# Reading a nanobody interface on a malolactic fermentation activator

An arginine stands out at this site, offering a partner both a positive charge and a long aliphatic stem to rest against. It belongs to the malolactic fermentation system transcriptional activator of Lactiplantibacillus, and our sequence may cover just one domain of that protein. The binder is a nanobody of 121 residues. All structures and changes in binding described here come from computation, not experiment.

Target sequence: MNERDLRYFCSLVETGNYTATATQFHVTQPAISAALKRLEADYQTTLLTQANHRAQLVTTAAGRILYIKANQLLKDFSQMALEVQHANDRQVRLGFSHVAGGIGYHD

Starting nanobody: QVQLQESGGGLVQPGGSLRLSCAASGRTSGILKMSWFRQAPGKEREFVAVASWDSGDTFYADSVQGRFTVSRDDAKNTVYLQMNSLKPEDTAVYYCAILGELRSGGFVTYWGQGTQVTVSA

Computed backbone of the complex, before any changes:
Amino acid sequence: MNERDLRYFCSLVETGNYTATATQFHVTQPAISAALKRLEADYQTTLLTQANHRAQLVTTAAGRILYIKANQLLKDFSQMALEVQHANDRQVRLGFSHVAGGIGYHD
Amino acid sequence: QVQLQESGGGLVQPGGSLRLSCAASGRTSGILKMSWFRQAPGKEREFVAVASWDSGDTFYADSVQGRFTVSRDDAKNTVYLQMNSLKPEDTAVYYCAILGELRSGGFVTYWGQGTQVTVSA
């Protein structure tokens, strides 16, 4: 489990679409699927399920928890980077690019 | 069941502006995020912008940063995409997507049917 896999997972929840998520991160659809499978293996549970005739992706109870917690964790990563960069300065602001994948990655 | 209706697309000259709307109707327990995607002919659907419903945070694809702005109207369950300084490469069908919460607690994404934006001289 790593930050990249969590970003892919959060985006997959948000788009409901493997191809849309893969495009967002400039990777392949198999890379997104592999990230989901790694997370499911790490937690030994199913995070997303397909519902209804259109194969709509819906979070499981575990997937809901992971989405909420992963978004907060990724916000904390971004905030930590900013605080470290500014710890010694007097208003130096550095650009920090976050890849979209969940609530609050970018302002 | 949530239904999304995009509007505001059309034909515009380079350098022009358009404002897209995406109105959500139907039953939802809550909206977490609203996003815009686009698909140009012969290309895959690509991310354009996202707004978080609770925090108001936004994020933009590099190709539109500084030209496009997302805003929302909570009372109408509507999000807007203001597109300025339009270029021919912005020509695409624009889709909105909503991350919503089911009453069962699961998160699910709904897609609109899209609105055409054409930028040409």

Numbering runs sequentially along each chain and follows no antibody scheme. The arginine is target Arg64, and the nanobody's CDR3 loop meets it with Glu101, Gly105 and Phe107. The loop also lies against target Val13, Glu14, Tyr67 and the stretch from Gln56 to Thr59. From CDR1, Lys33 pairs with target Glu14. In the framework, Phe37 and Trp111 rest on target Thr15, and Phe47 on target Gln24.

Each round mutates the incumbent, the best nanobody so far, and compares the variant with it.

## Round 1: G106A/F107Y

In CDR3, Gly106 only grazes target Val58 and Thr59. Phe107 packs against target Val13, Thr59, Arg64, Tyr67 and Ile68, and its backbone hydrogen-bonds to Thr59. Predicted affinity is much lower, and the starting design stays. The variant has no reliable pose. Tyrosine's hydroxyl may fit poorly among largely nonpolar surfaces, but this pair cannot separate the mutations.

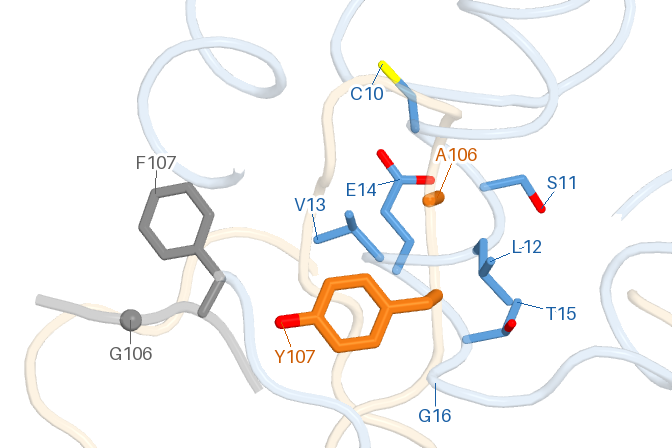
G106A/F107Y overlaid on the earlier pose near target Val13, Glu14 and Thr15, with old side chains gray, new ones orange and target residues blue. Dashes in these pictures mark polar contacts in a single prediction; the discussion ignores those that don't recur across predictions.

## Round 2: L32M/K33G

In CDR1, Leu32 brushes target Tyr67, while Lys33 packs on target Glu14 and forms a salt bridge with it. The variant ranks lower and is dropped. Its placement is uncertain. Glycine cannot supply the charge pair, a plausible cost, although the methionine may contribute.

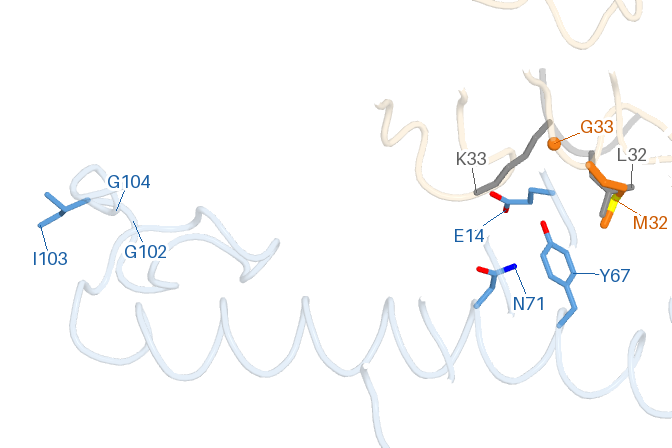
L32M/K33G with target Glu14, Tyr67 and Asn71.

## Round 3: F107L/T109A

Phe107 sits among target Val13, Thr59, Arg64, Tyr67 and Ile68. Thr109, also in CDR3, packs on target Glu14 and Thr15 and hydrogen-bonds to Gln56 and the backbone of Val13 and Glu14. The modelled interaction gets stronger, and this variant becomes the incumbent.

Leu107 keeps the phenylalanine's contacts except Ile68, including the backbone bonding to Thr59. Ala109 retains only its packing on Thr15, and binder Glu101 now packs on Arg64. Smaller side chains may let the loop settle more comfortably, though neither mutation can be credited alone.

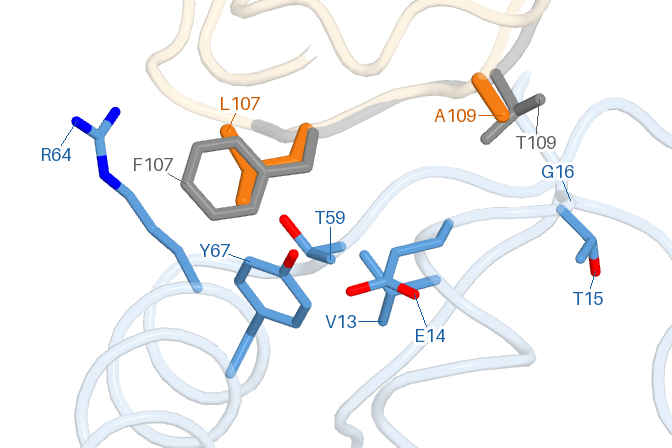
F107L/T109A with target Val13, Glu14, Thr15, Thr59, Arg64 and Tyr67.

## Round 4: V108P

Val108 in CDR3 lies against target Gln56 and Val58. With proline there, the design ranks far worse and is discarded. No dependable pose emerges. Proline restricts the backbone and lacks an amide hydrogen, which could disturb the neighboring pairing of binder Leu107 with target Thr59.

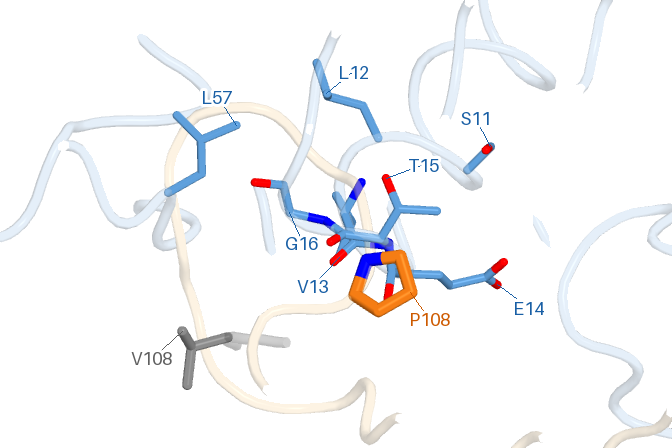
V108P overlaid on the earlier pose near target Val13, Glu14, Thr15 and Leu57.

## Round 5: G105D

Gly105 in CDR3 hydrogen-bonds through its backbone to target Arg64. Aspartate comes out far behind in the prediction, so glycine stays. The complex cannot be modelled with confidence. An acid near an arginine looks attractive, but the loop may need a backbone shape that glycine adopts most easily.

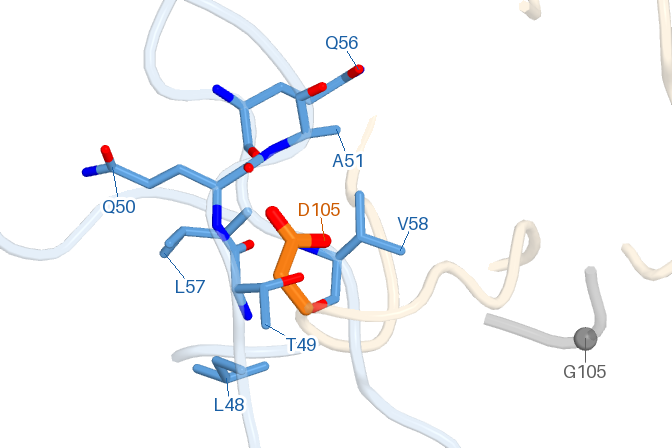
G105D overlaid on the earlier pose near target Gln56, Leu57 and Val58.

## Round 6: G105L

Leucine now replaces the same glycine, whose backbone meets target Arg64. Predicted affinity is lower, and the incumbent holds. The pose shifts, and Leu105 packs on target Ala61 but lacks the hydrogen bond to Arg64. The new nonpolar contact apparently does not repay the disturbance.

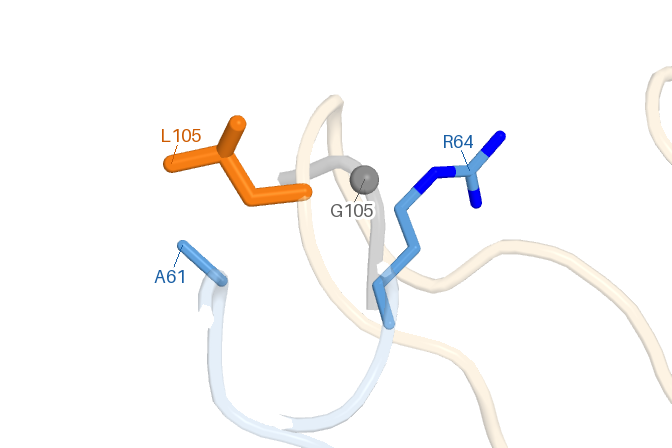
G105L with target Ala61 and Arg64.

## Round 7: L107Y

Leu107 nestles among target Val13, Thr59, Arg64 and Tyr67. The tyrosine variant ranks much lower and is set aside. It yields no trustworthy pose, and this time tyrosine is the only change. Since phenylalanine was accommodated here, the hydroxyl's added length and polarity are likelier culprits than the ring.

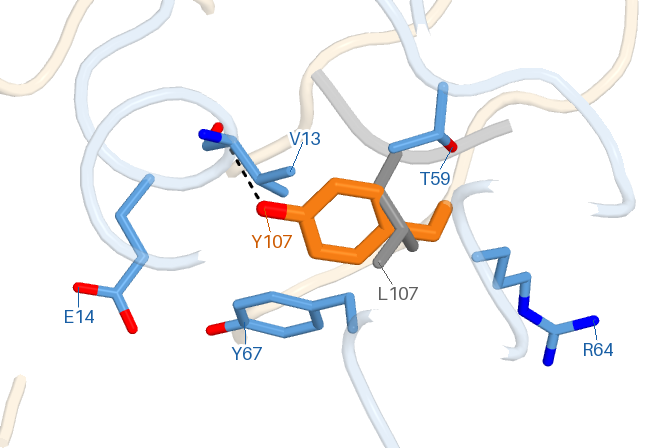
L107Y with target Val13, Glu14, Thr59, Arg64 and Tyr67.

## Round 8: S55N/V108Y

Ser55 in CDR2 has no lasting contact with the target, whereas Val108 rests on target Gln56 and Val58. The modelled interaction gets much weaker, and neither mutation is kept. The binder's position is unresolved. A large ring may crowd the target strand, though an indirect effect of Asn55 remains possible.

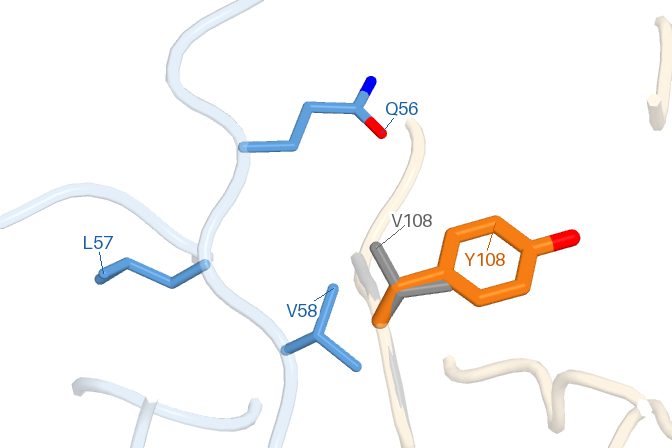
V108Y with target Gln56, Leu57 and Val58.

## Round 9: G106F/V108Y

Gly106 skims target Val58 and Thr59, and Val108 packs on Gln56 and Val58. This pair falls far behind the incumbent in the prediction and is dropped. There is no credible pose to inspect. Aromatic rings on both sides of binder Leu107 may be too bulky for a loop running so close to the target.

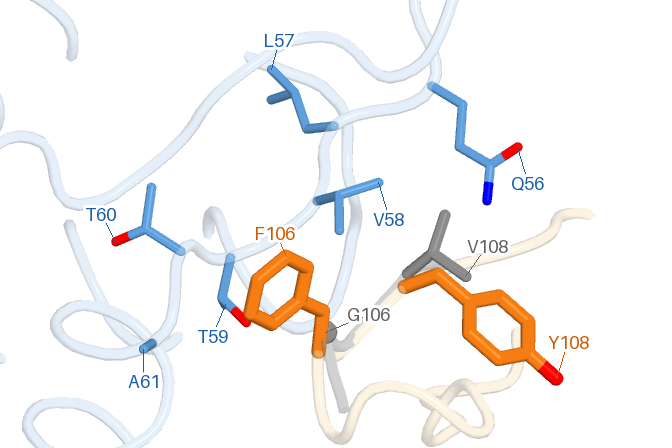
G106F/V108Y with the target stretch from Gln56 to Ala61.

## Round 10: F59N/L107Y

The binder's Phe59, in CDR2, makes no persistent target contact, while Leu107 packs on target Val13, Thr59, Arg64 and Tyr67. The result ranks far worse, leaving the incumbent in place. The pose is unreliable. Tyr107 did as much alone, so we learn little about Asn59 except that it offers no rescue.

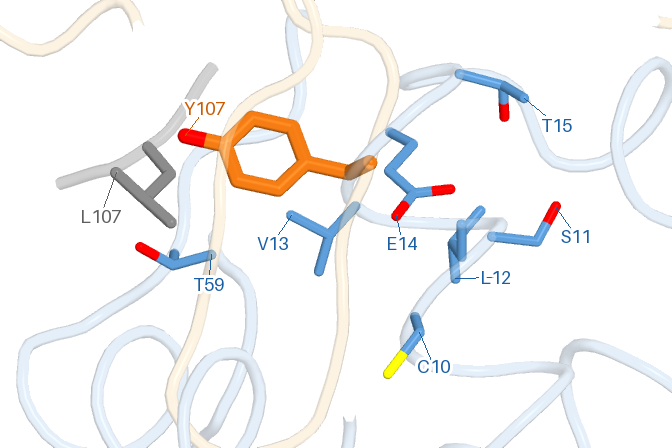
L107Y overlaid on the earlier pose near target Val13, Glu14 and Thr59.

## Round 11: G105T/L107Y

Both residues meet target Arg64, Gly105 by a backbone hydrogen bond and Leu107 by packing. Predicted affinity is far lower, and the variant is discarded. No convincing complex forms in the model. Tyrosine could account for this, and threonine's branched side chain may also strain the loop.

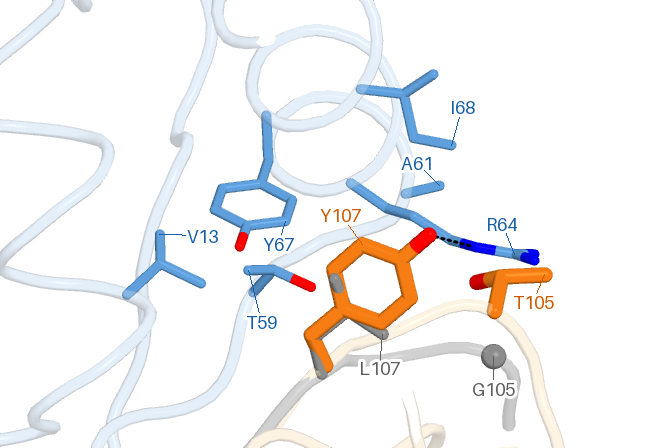
G105T/L107Y with target Val13, Thr59, Ala61, Arg64, Tyr67 and Ile68.

## Round 12: T58A

The binder's Thr58 lies in CDR2 and has no steady contact with the target. With alanine, the design ranks higher and takes over as incumbent. Ala58 makes no lasting contact either, but the pose shifts and binder Phe47 regains the packing on target Gln24 seen at the start. The effect is presumably indirect, since contacts at the mutated position do not explain it.

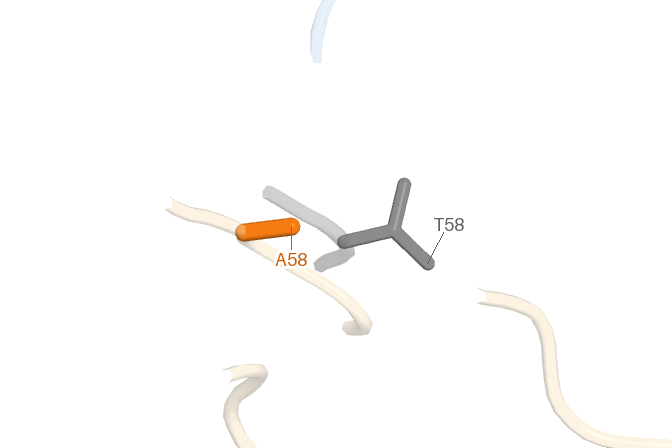
T58A, with no target residue near enough to be drawn.

## Round 13: S52D/G106A

Ser52 in CDR2 makes no consistent target contact, and Gly106 lightly touches target Val58 and Thr59. The modelled interaction gets much stronger, and both mutations are carried forward.

Asp52 forms a salt bridge with target Lys75, while Ala106 remains a glancing contact. Binder Lys33 gains a hydrogen bond to target Asn71. Binder Glu101 stops packing on Arg64 but keeps its salt bridge, and binder Leu102 leaves target Val58. The new charge pair is an appealing explanation, though alanine might also steady the loop. Ala106 is evidently tolerated here, which points further toward tyrosine as the problem in round 1.

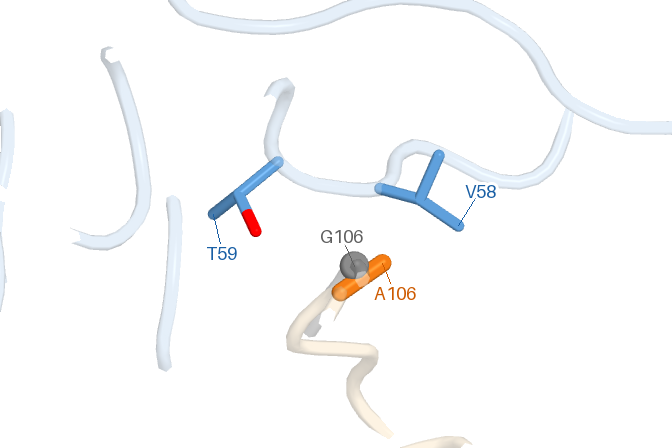
G106A with target Val58 and Thr59.

## Round 14: K33G/L99G

Lys33 pairs with target Glu14 and hydrogen-bonds to Asn71. Leu99 in CDR3 packs on target Val13, Glu14 and Tyr67. The double glycine variant ranks far lower and is not kept. Its pose is undetermined. Stripping both side chains probably removes charge pairing and nonpolar packing from the same patch.

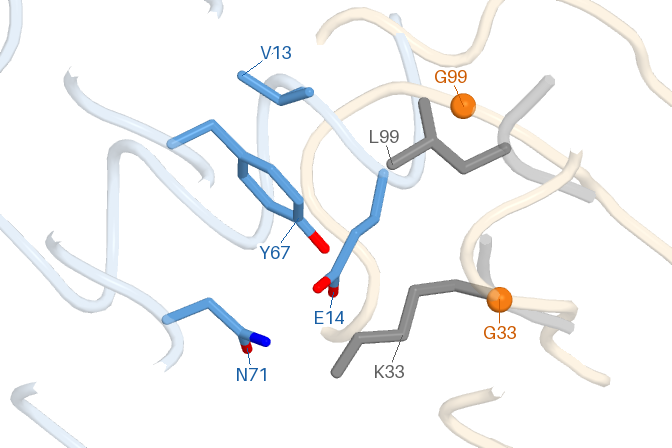
K33G/L99G overlaid on the earlier pose near target Val13, Glu14, Tyr67 and Asn71.

## Round 15: L99F/A109T

Leu99 covers target Val13, Glu14 and Tyr67, and Ala109 rests on target Thr15. The variant comes out far behind in the prediction, so the incumbent stands.

Phe99 keeps the leucine's partners. Thr109 adds packing on Glu14 and hydrogen bonds to Gln56 and the Glu14 backbone. Binder Tyr110 and Trp111 pick up target Gln56 and Asn17, respectively. However, the binder loses its Asp52 salt bridge to Lys75, its Lys33 hydrogen bond to Asn71 and its Phe47 packing on Gln24. Extra bulk at either mutated position may reseat the nanobody, trading valuable distant contacts for local ones.

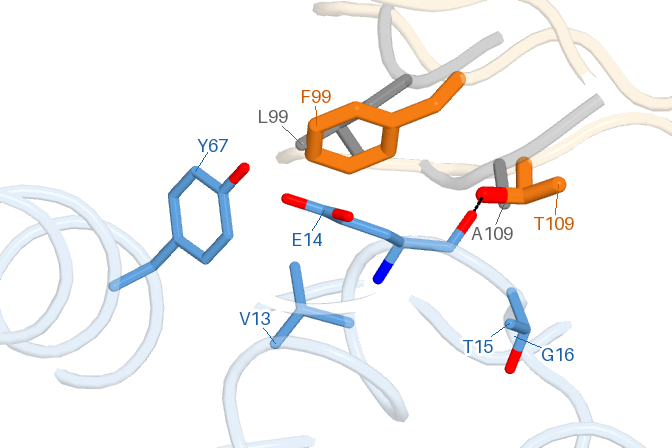
L99F/A109T with target Val13, Glu14, Thr15, Gly16 and Tyr67.

## Round 16: L107I

Leu107, which touches target Val13, Thr59, Arg64 and Tyr67, is exchanged for its isomer. Predicted affinity is much lower, and leucine is retained. Ile107 preserves the backbone bonding to Thr59 and most of the packing, but misses Tyr67. Isoleucine branches closer to the backbone than leucine or phenylalanine does, and probably fills this space less well.

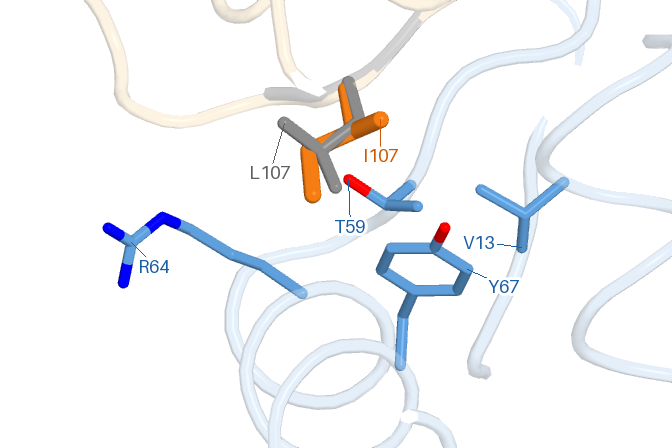
L107I with target Val13, Thr59, Arg64 and Tyr67.

## Round 17: K33N/L99D

Lys33 engages target Glu14 and Asn71, while Leu99 lies over Val13, Glu14 and Tyr67. This combination ranks far worse and is dropped. The model cannot place it reliably. Removing a positive charge and adding a negative one beside Glu14 plausibly turns attraction into repulsion, and nonpolar packing is likely lost too.

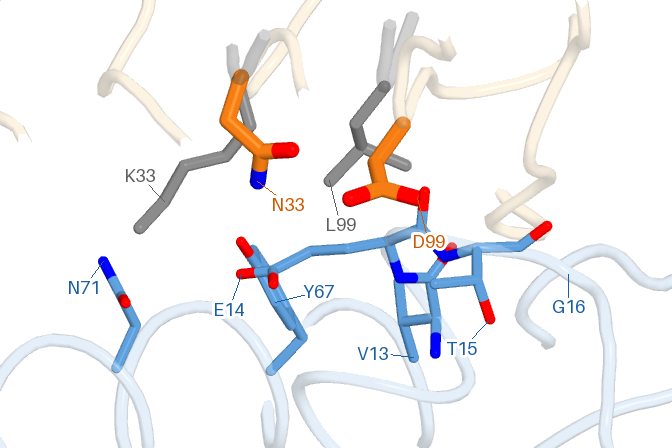
K33N/L99D overlaid on the earlier pose near target Val13, Glu14, Tyr67 and Asn71.

## Round 18: E101D

Glu101 in CDR3 forms a salt bridge with target Arg64. Shortening it to aspartate makes the modelled interaction much weaker, so glutamate stays. Asp101 still forms the bridge, and the contacts therefore do not explain the loss. Perhaps the shorter side chain reaches the arginine only at some cost to the loop's geometry.

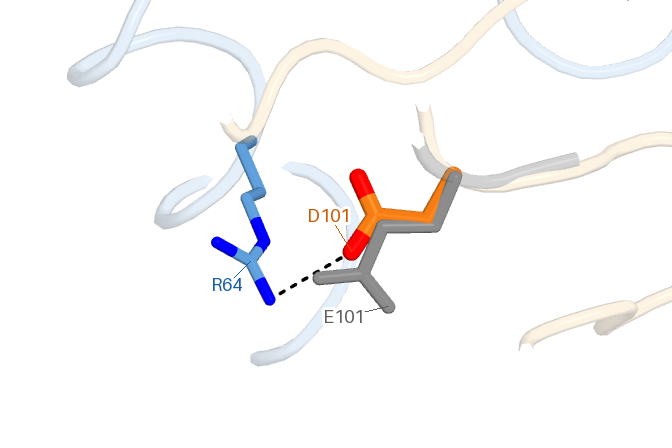
E101D with target Arg64.

## Round 19: K33R/G105S

Lys33 holds target Glu14 and Asn71, and the Gly105 backbone bonds to target Arg64. The variant ranks much lower, and the incumbent is unchanged. No pose is well supported. Arginine keeps the charge but has a broader tip, while serine may restrict the loop as other replacements of Gly105 seem to. Either could be responsible.

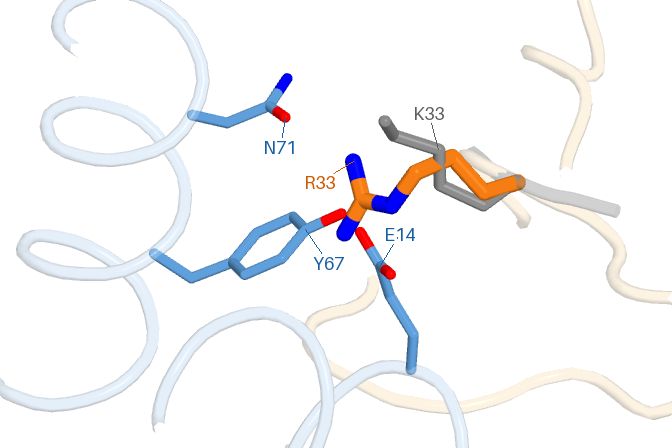
K33R overlaid on the earlier pose near target Glu14, Tyr67 and Asn71.

## The resulting design

The best design is the one from round 13, carrying S52D/T58A/G106A/F107L/T109A. It ranks far higher than the start, and its interface is predicted with confidence. In that model, binder Glu44 also packs on target Thr23, and binder Trp111 on target Ala20.

Final nanobody: QVQLQESGGGLVQPGGSLRLSCAASGRTSGILKMSWFRQAPGKEREFVAVADWDSGDAFYADSVQGRFTVSRDDAKNTVYLQMNSLKPEDTAVYYCAILGELRSGALVAYWGQGTQVTVSA

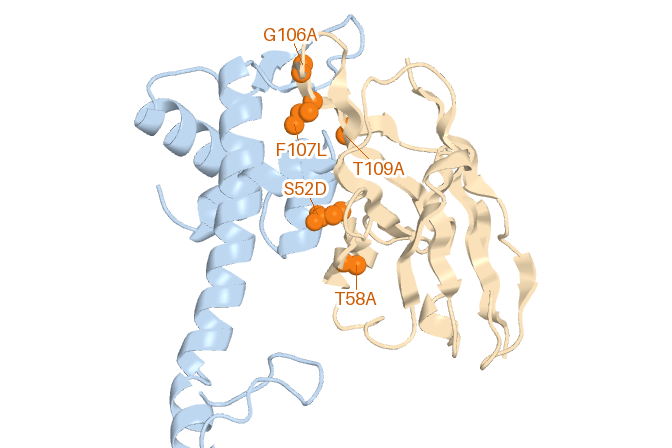
The whole final complex, with the target pale blue, the binder pale orange and side chains that differ from the start as orange spheres.

## What this target wants from a binder

The predictions favor a closely fitted nonpolar center. Leucines at binder positions 99 and 107 cover target Val13 and Tyr67, with the backbone at 107 paired to target Thr59. Valine at 108 lies on target Gln56 and Val58, while framework aromatics cover target Thr15 and Gln24.

Around that center, the favored design matches charges: binder Lys33 to target Glu14, Glu101 to Arg64, and Asp52 to Lys75. It keeps glycine at 105 and has alanine at 58, 106 and 109. The evidence for positions 33, 52, 99, 106 and 109 comes only from paired mutations, so their individual contributions remain uncertain.

The predictions disfavor tyrosine or isoleucine at 107, proline at 108, aspartate at 101 and every replacement tried at 105. Pairs that put tyrosine at 108 or alter Lys33 or Leu99 also rank worse. On this surface, modelled affinity appears to depend on side-chain length and shape as well as on charge and hydrophobicity.